# Fitting a helical minibinder to a WXG100 protein

The binder covers a long, mostly hydrophobic strip along the target's helices, with charged residues at its edges and a loop tryptophan at one end. This surface belongs to a WXG100 family type VII secretion target from Kitasatospora.

Target sequence: MASDNTITPAEFKVDLAQLADAIVIVGARKDSITNEVSIINGIFQQAESCWTGPAGTSFASFQAEFTQDMLALNDLLAEMVTRMTAAHDQYVQVEEANTANFQTSKA

The binder has 63 residues and lays two helices along the strip.

Starting design: DDEILALFLEALGISDRILRNIDEQFEEVGDDEERVETLSRIQSITKRINSTISSLVELVRNS

The predicted pose of the binder on its target:
Amino acid sequence: MASDNTITPAEFKVDLAQLADAIVIVGARKDSITNEVSIINGIFQQAESCWTGPAGTSFASFQAEFTQDMLALNDLLAEMVTRMTAAHDQYVQVEEANTANFQTSKA
Amino acid sequence: DDEILALFLEALGISDRILRNIDEQFEEVGDDEERVETLSRIQSITKRINSTISSLVELVRNS
């Protein structure tokens, strides 16, 4: 049977490696953002003693909304890492199945 | 993957909303130097976050 290169192993390995690299990059960016959020929370704590009275009430509402949005952002970033990892694992399972299935000869 | 891109775009939208809320707060604090400095620090960090998310969106679109 003639060799059929409809699905090339090199192209699949490159795509899988690119996805793995993207996961690392996204994870590093998520960690950087988490650290920056922590810095902002420190700034809020410093500002808390300086922003009292009527101006403090307006600032407290802003801080609460900001905190809620940052938590939602962190949750989305974590979910993105989780979904990219799951996709990578799914591709690994497909690669294992393709290597093992149907009498395709690969030495 | 359309789902992954949608999550990144949602994250970008949240960071854009935060930047707009910061702009509104600048209007409320006026020329109070201490509060302007505080908001400026928060804005600078949030802009870096927004830029980082924007670069992640481009990474996903180009992959």

All structures here are predicted, and every verdict on binding is computed from their interfaces rather than measured. Each step changes the working design, meaning the best binder so far.

## Step 1

Q: What happens when the binder takes two changes, glutamine 25 to isoleucine and isoleucine 45 to arginine?

A: The pair is predicted to be severely damaging. Gln25, in the binder's first helix, rests on target Phe62, while Ile45, in the second, meets target Glu36, Ile39 and Ile40. After the changes, the binder cannot be placed with confidence. Pushing a charge against two isoleucines is a plausible cause, but neither change is tested alone. Both are dropped.

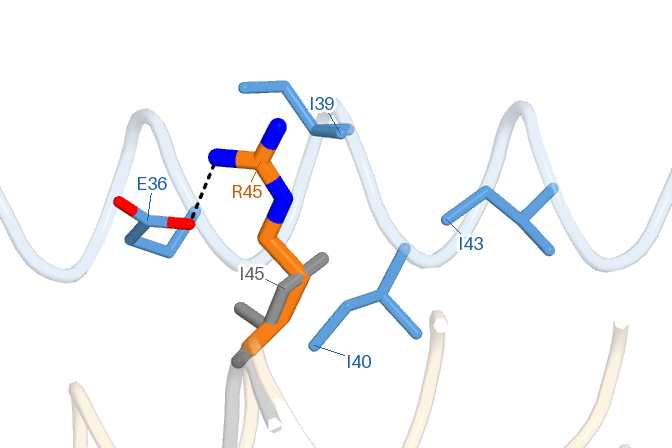
Isoleucine 45 to arginine, with the old side chain gray, the new one orange, and target Glu36, Ile39, Ile40 and Ile43 blue. Throughout, dashed lines are the polar contacts of just the one model drawn; the description keeps to bonds found in a majority of the models.

## Step 2

Q: How does the binder respond to changing glutamate 3 to aspartate?

A: This is predicted to be tolerated, with no real difference. Glu3, near the start of the first helix, forms a salt bridge with target Arg83, which the shorter aspartate hardly reaches. That bridge therefore seems to contribute little. The working design keeps Glu3.

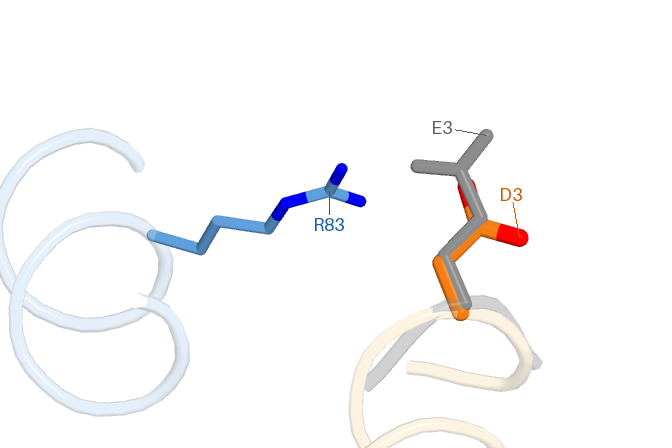
Glutamate 3 to aspartate, beside target Arg83.

## Step 3

Q: What follows from changing isoleucine 49 to tyrosine in the binder's second helix?

A: Tyrosine is predicted to be highly damaging. Ile49 nestles among target Ile33, Glu36 and Met70, whereas the variant has no reliable docked arrangement. The site probably suits a medium aliphatic side chain better than a broad ring with a polar tip. Ile49 stays.

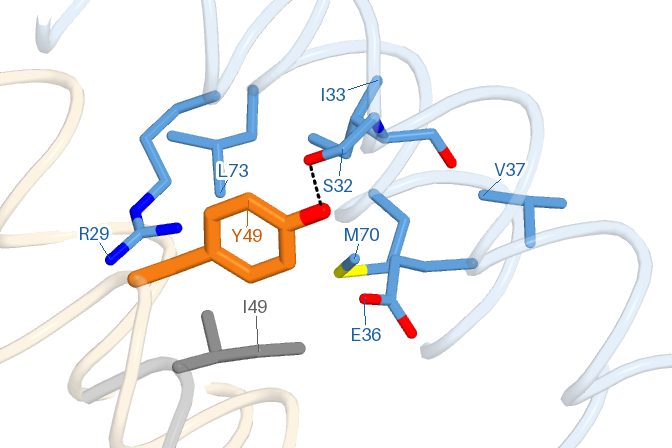
Isoleucine 49 to tyrosine, among target residues including Ile33, Glu36, Val37, Met70 and Leu73.

## Step 4

Q: Farther along that helix, what does leucine 56 to tyrosine do?

A: The change is predicted to be damaging. Binder Leu56 lies against target Val26 and Arg29, and with tyrosine the binder's placement becomes uncertain. The ring may be too bulky for the space, and Leu56 remains.

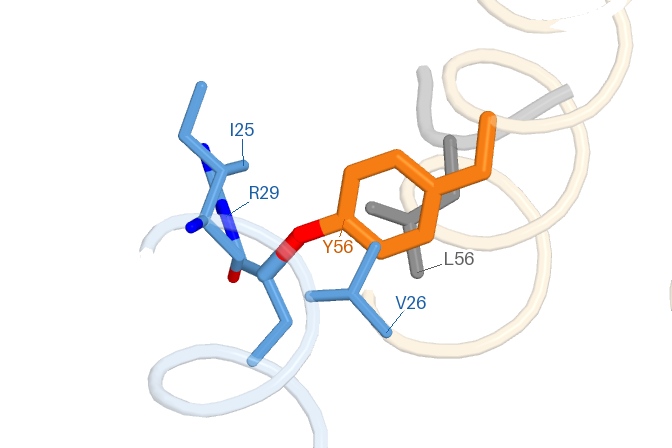
Leucine 56 to tyrosine, near target Ile25, Val26 and Arg29.

## Step 5

Q: At the same position, what about leucine 56 to valine?

A: Valine is also predicted to be damaging. It touches target Val26 and Arg29 just as leucine does, so the contacts alone do not explain the loss. A shorter side chain may fill the space less snugly, and valine favors helices less than leucine. The working design retains Leu56.

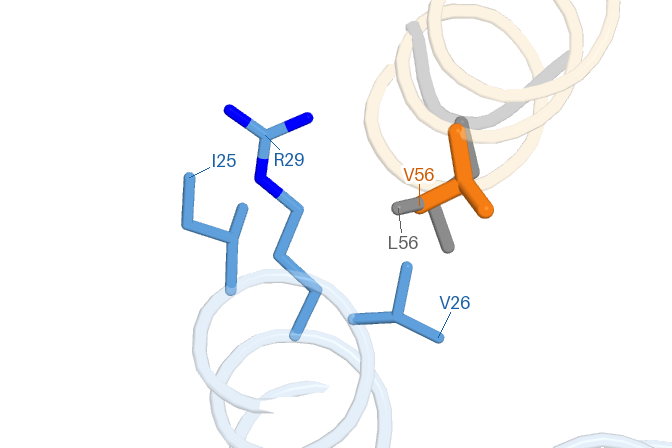
Leucine 56 to valine, near target Ile25, Val26 and Arg29.

## Step 6

Q: In the binder's first helix, how does alanine 11 to tyrosine fare?

A: It is predicted to be damaging. Ala11 sits against target Leu76, and the tyrosine variant yields no dependable model of the complex. An alanine at an interface often marks a close approach between helices, so there may be no room for a ring. Ala11 is kept.

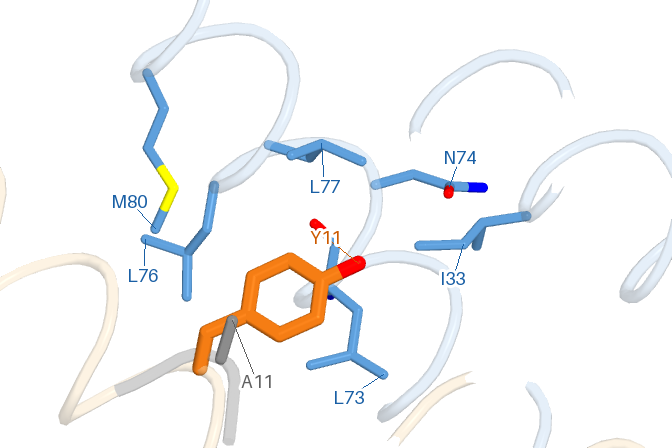
Alanine 11 to tyrosine, with target residues including Leu73, Leu76, Leu77 and Met80.

## Step 7

Q: What is the effect of changing the binder's isoleucine 49 to alanine?

A: The effect is predicted to be severely damaging. Without Ile49 reaching target Ile33, Glu36 and Met70, the binder has no clear placement. Alanine likely leaves a gap where tyrosine overfills the site, suggesting a need for a hydrophobic side chain of intermediate size. Ile49 stays again.

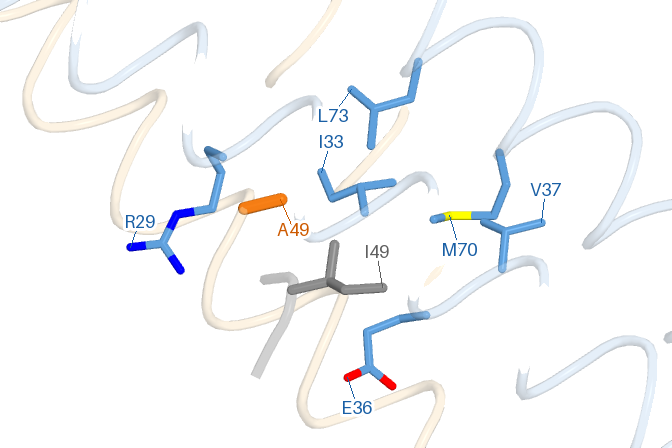
Isoleucine 49 to alanine, among target residues including Ile33, Glu36, Val37 and Met70.

## Step 8

Q: Midway along the binder's first helix, what comes of isoleucine 18 to valine?

A: This change is predicted to be advantageous. Val18 keeps isoleucine's partners, target Phe66, Asp69 and Met70, while binder Ile49 loses its contact with Met70. Those contacts do not account for the gain, though removing one carbon might let the helices settle more comfortably. Val18 enters the working design.

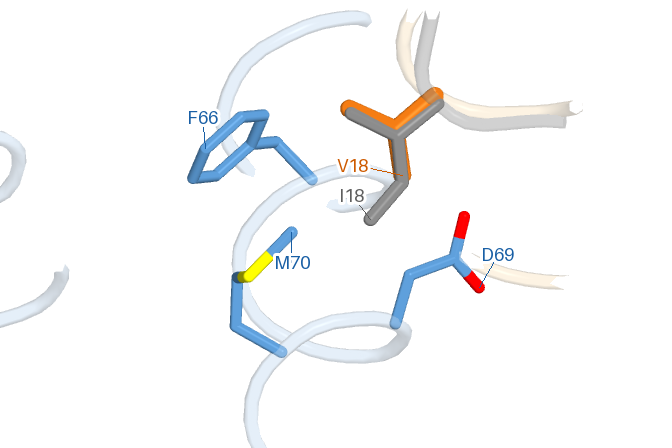
Isoleucine 18 to valine, facing target Phe66, Asp69 and Met70.

## Step 9

Q: How does the binder fare on changing leucine 56 to glutamine?

A: Glutamine is predicted to be strongly damaging. Leucine's fit against target Val26 and Arg29 gives way to an uncertain complex. Glutamine is similar in size but polar, so together with tyrosine and valine it suggests that both shape and hydrophobicity matter here. Leu56 is retained.

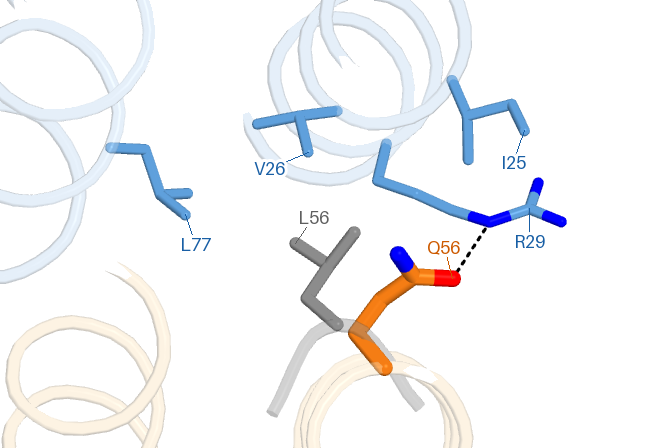
Leucine 56 to glutamine, near target Ile25, Val26, Arg29 and Leu77.

## Step 10

Q: What does isoleucine 14 to valine do in the binder's first helix?

A: Here the smaller residue is predicted to be damaging. Ile14 spans target Asp69 and Ala72, but valine reaches only Asp69. Binder Leu39 gains a contact with target Phe62, which apparently does not compensate. The same trim that helps one turn away seems to remove useful reach, so Ile14 stays.

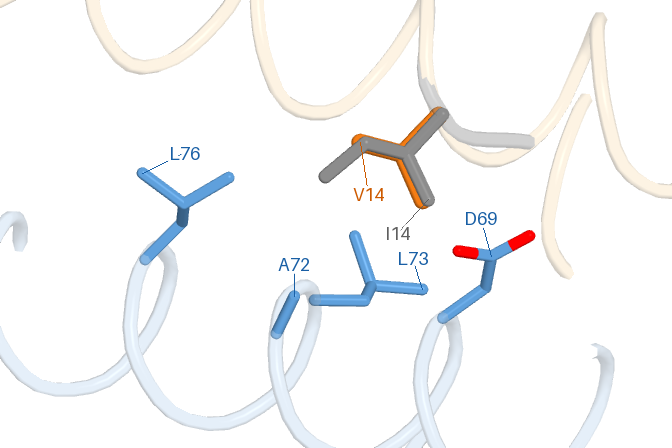
Isoleucine 14 to valine, beside target Asp69, Ala72, Leu73 and Leu76.

## Step 11

Q: In the binder's second helix, what results from serine 55 to glutamate?

A: Glutamate is predicted to be advantageous. Ser55 has no consistent partner on the target, whereas the longer, negatively charged Glu55 forms a salt bridge with target Arg29. This pairing at the edge of the strip probably explains the gain, despite the loss of a hydrogen bond between binder Arg41 and target Gln46. Glu55 is carried forward.

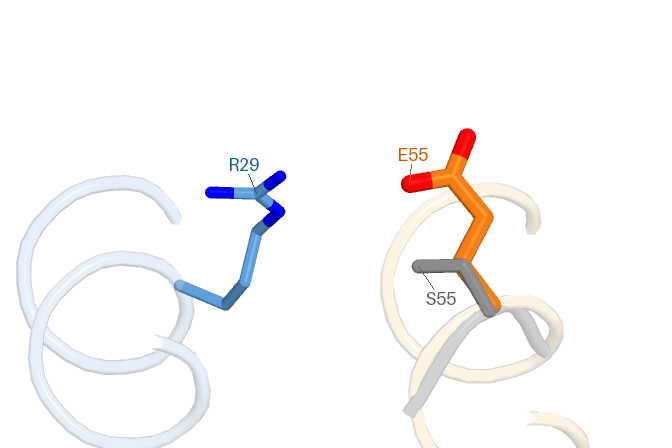
Serine 55 to glutamate, beside target Arg29.

## Step 12

Q: What happens when arginine 35 to lysine is combined with threonine 38 to isoleucine, early in the binder's second helix?

A: Together they are predicted to be highly advantageous. Thr38 touches only target Trp51, while Ile38 also covers target Ala47 and Cys50. Lys35 stays against Trp51 but lacks arginine's hydrogen bond to the Cys50 backbone. Elsewhere, binder Ile42 gains contact with target Phe66, and binder Gln25 loses a hydrogen bond to target Ser58. Broader hydrophobic coverage near the loop is a reasonable explanation, although neither change can take the credit alone. Both join the working design.

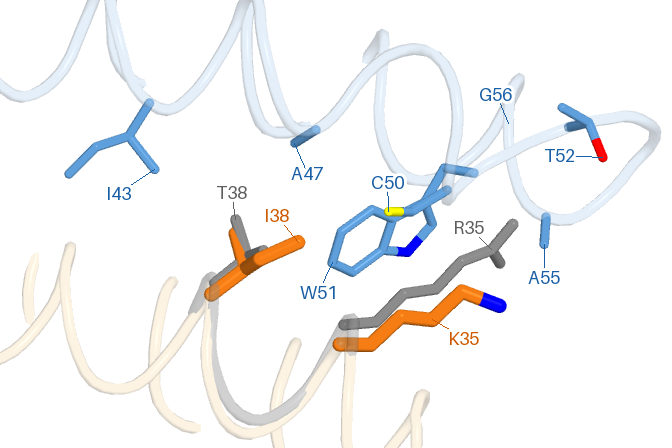
Threonine 38 to isoleucine and arginine 35 to lysine, with target residues including Ile43, Ala47, Cys50 and Trp51.

## Step 13

Q: How does the binder respond to isoleucine 14 to valine together with glutamine 25 to methionine?

A: The combination is predicted to be severely damaging. Val14 again keeps target Asp69 and loses Ala72. Met25 adds target Phe59 to the existing Phe62 contact, but binder Ile42 parts from target Phe66. Valine was unfavorable alone in an earlier design and probably contributes, while methionine's share is unclear. Neither is adopted.

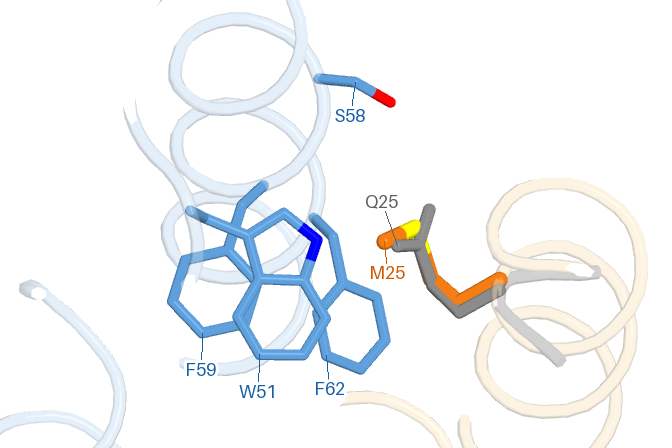
Glutamine 25 to methionine, near target Trp51, Ser58, Phe59 and Phe62.

## Step 14

Q: What does isoleucine 53 to leucine do in the binder's second helix?

A: The swap is predicted to be tolerated, leaving the design about level. Leu53 preserves the contact with target Leu73 and adds one with target Ile33. Either hydrophobic shape seems to serve, and an extra contact need not bring a benefit. The working design keeps Ile53.

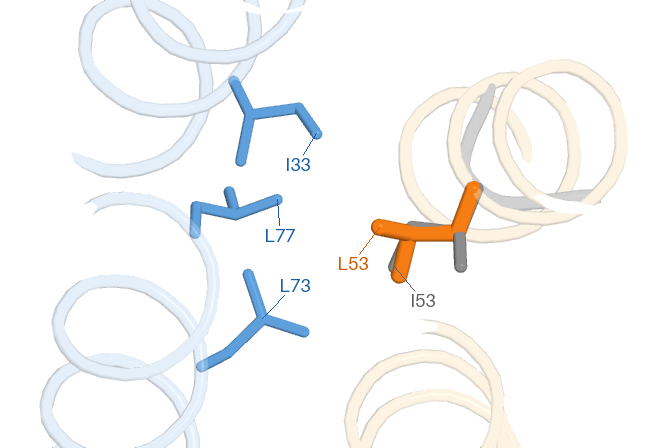
Isoleucine 53 to leucine, facing target Ile33, Leu73 and Leu77.

## Step 15

Q: What follows from reversing a charge on that helix, arginine 41 to glutamate?

A: The reversal is predicted to be tolerated, with little effect. Glu41 still leans on target Ile43 but lacks the hydrogen bond to target Gln46 that Arg41 makes in the current working design. Binder Ile53 also picks up target Ile33. The hydrogen bond appears dispensable, but with nothing gained, Arg41 remains.

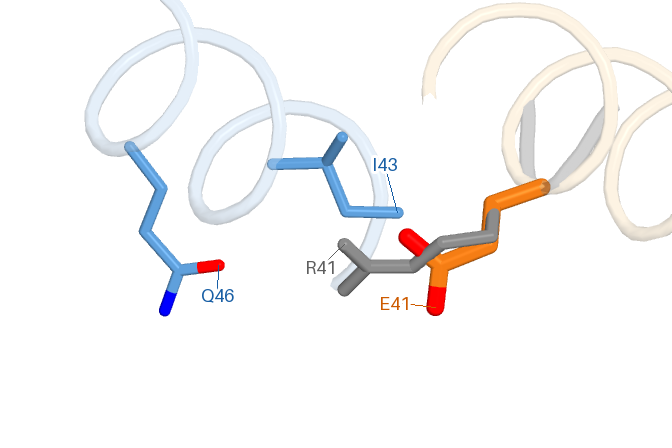
Arginine 41 to glutamate, beside target Ile43 and Gln46.

## Step 16

Q: In the binder's first helix, how does glutamate 10 to alanine fare?

A: Alanine is predicted to be tolerated and essentially neutral. Glu10 lies along target Leu76, which alanine only grazes. This contact between a charged side chain and a hydrophobic one seems to matter little. The working design is unchanged.

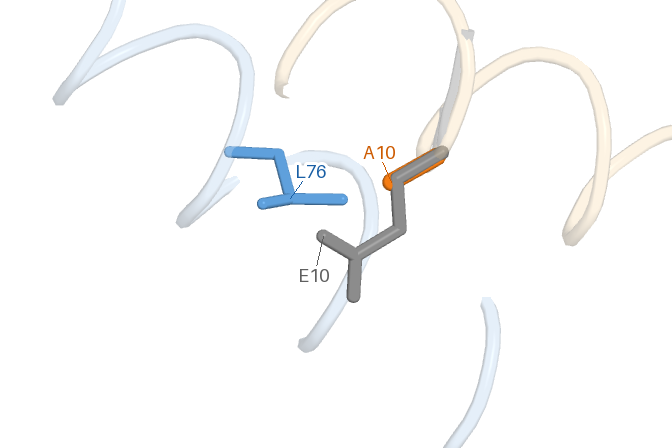
Glutamate 10 to alanine, beside target Leu76.

## Step 17

Q: What comes of pairing asparagine 21 to arginine with glutamine 25 to phenylalanine on that helix?

A: The pair is predicted to be tolerated, with no net gain. Asn21 touches target Phe62 and hydrogen bonds to target Glu65, and Arg21 replaces both contacts with a salt bridge to Glu65. Phe25 extends beyond Phe62 to target Trp51, Ser58 and Phe59. Meanwhile, binder Leu39 shifts from Trp51 to Phe62, and binder Leu59 loses target Ala22. Gains and losses may cancel, and neither change is kept.

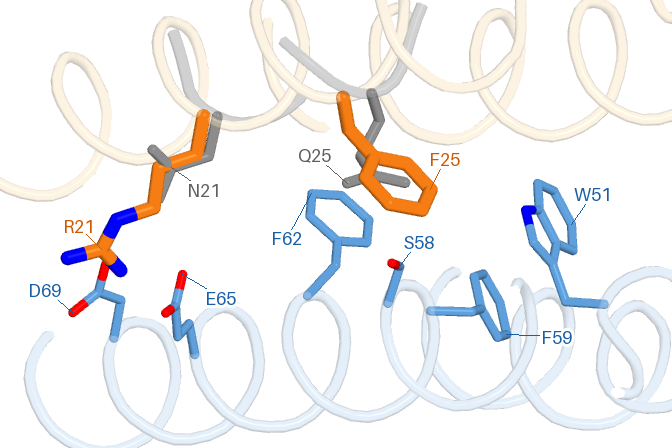
Glutamine 25 to phenylalanine and asparagine 21 to arginine, with target residues including Trp51, Phe59, Phe62 and Glu65.

## Step 18

Q: What happens when the binder combines isoleucine 14 to methionine with lysine 35 to arginine?

A: These changes are predicted to be strongly damaging. Met14 keeps target Ala72 but trades target Asp69 for Leu76, while binder Ala11 loses its own contact with Leu76. Arg35 stays on target Trp51 and restores the hydrogen bond to the backbone of target Cys50. Methionine may crowd out its neighbor, or arginine may undo part of the earlier gain, and the two cannot be separated. Both are discarded.

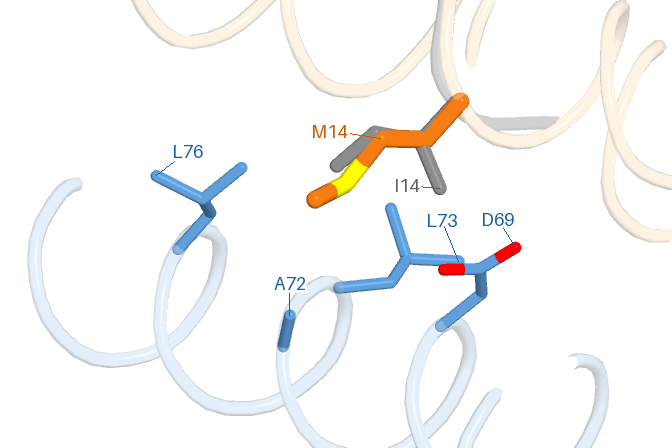
Isoleucine 14 to methionine, beside target Asp69, Ala72, Leu73 and Leu76.

## What this target wants from a binder

The best design is the one from step 12, which is predicted to be far better than the start. It carries isoleucine 18 to valine, arginine 35 to lysine, threonine 38 to isoleucine and serine 55 to glutamate, and its interface is modelled with confidence.

Final design: DDEILALFLEALGISDRVLRNIDEQFEEVGDDEEKVEILSRIQSITKRINSTISELVELVRNS

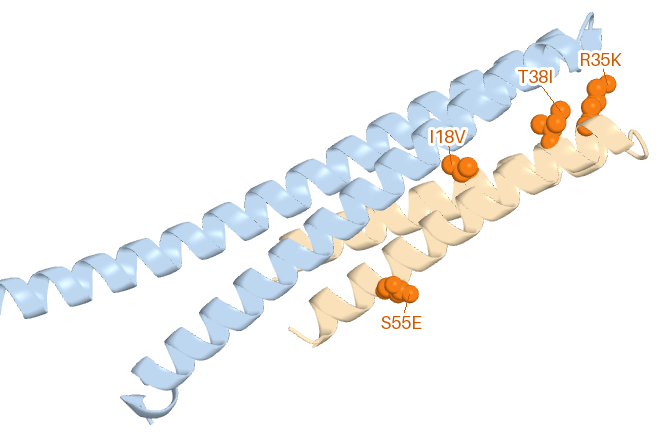
The whole final complex, with the target pale blue, the binder pale orange and the side chains that differ from the start as orange spheres.

The predictions favor a hydrophobic binder face with closely matched side chain sizes. On the first helix, that means small Ala11 against target Leu76, Ile14 reaching target Asp69 and Ala72, and compact Val18 by target Phe66 and Met70. On the second, it means medium aliphatic residues: Ile49 against target Ile33, and Leu56 against target Val26 and Arg29. Binder Ile42 and Ile45 cover the patch around target Ile40, though neither is tested alone.

Near target Trp51, the predictions favor binder Ile38 and Lys35 as a pair. They also favor glutamate at binder position 55, although its salt bridge to target Arg29 is not a steady feature of the final model. Binder positions 3, 10, 41 and 53 accept the alternatives tried.

The predictions argue against tyrosine at binder positions 11, 49 and 56, smaller residues at 14, 49 and 56, and a polar residue at 56. Arginine at 45 and methionine at 14 are also suspect, as are isoleucine and methionine at 25, but that evidence comes only from paired changes.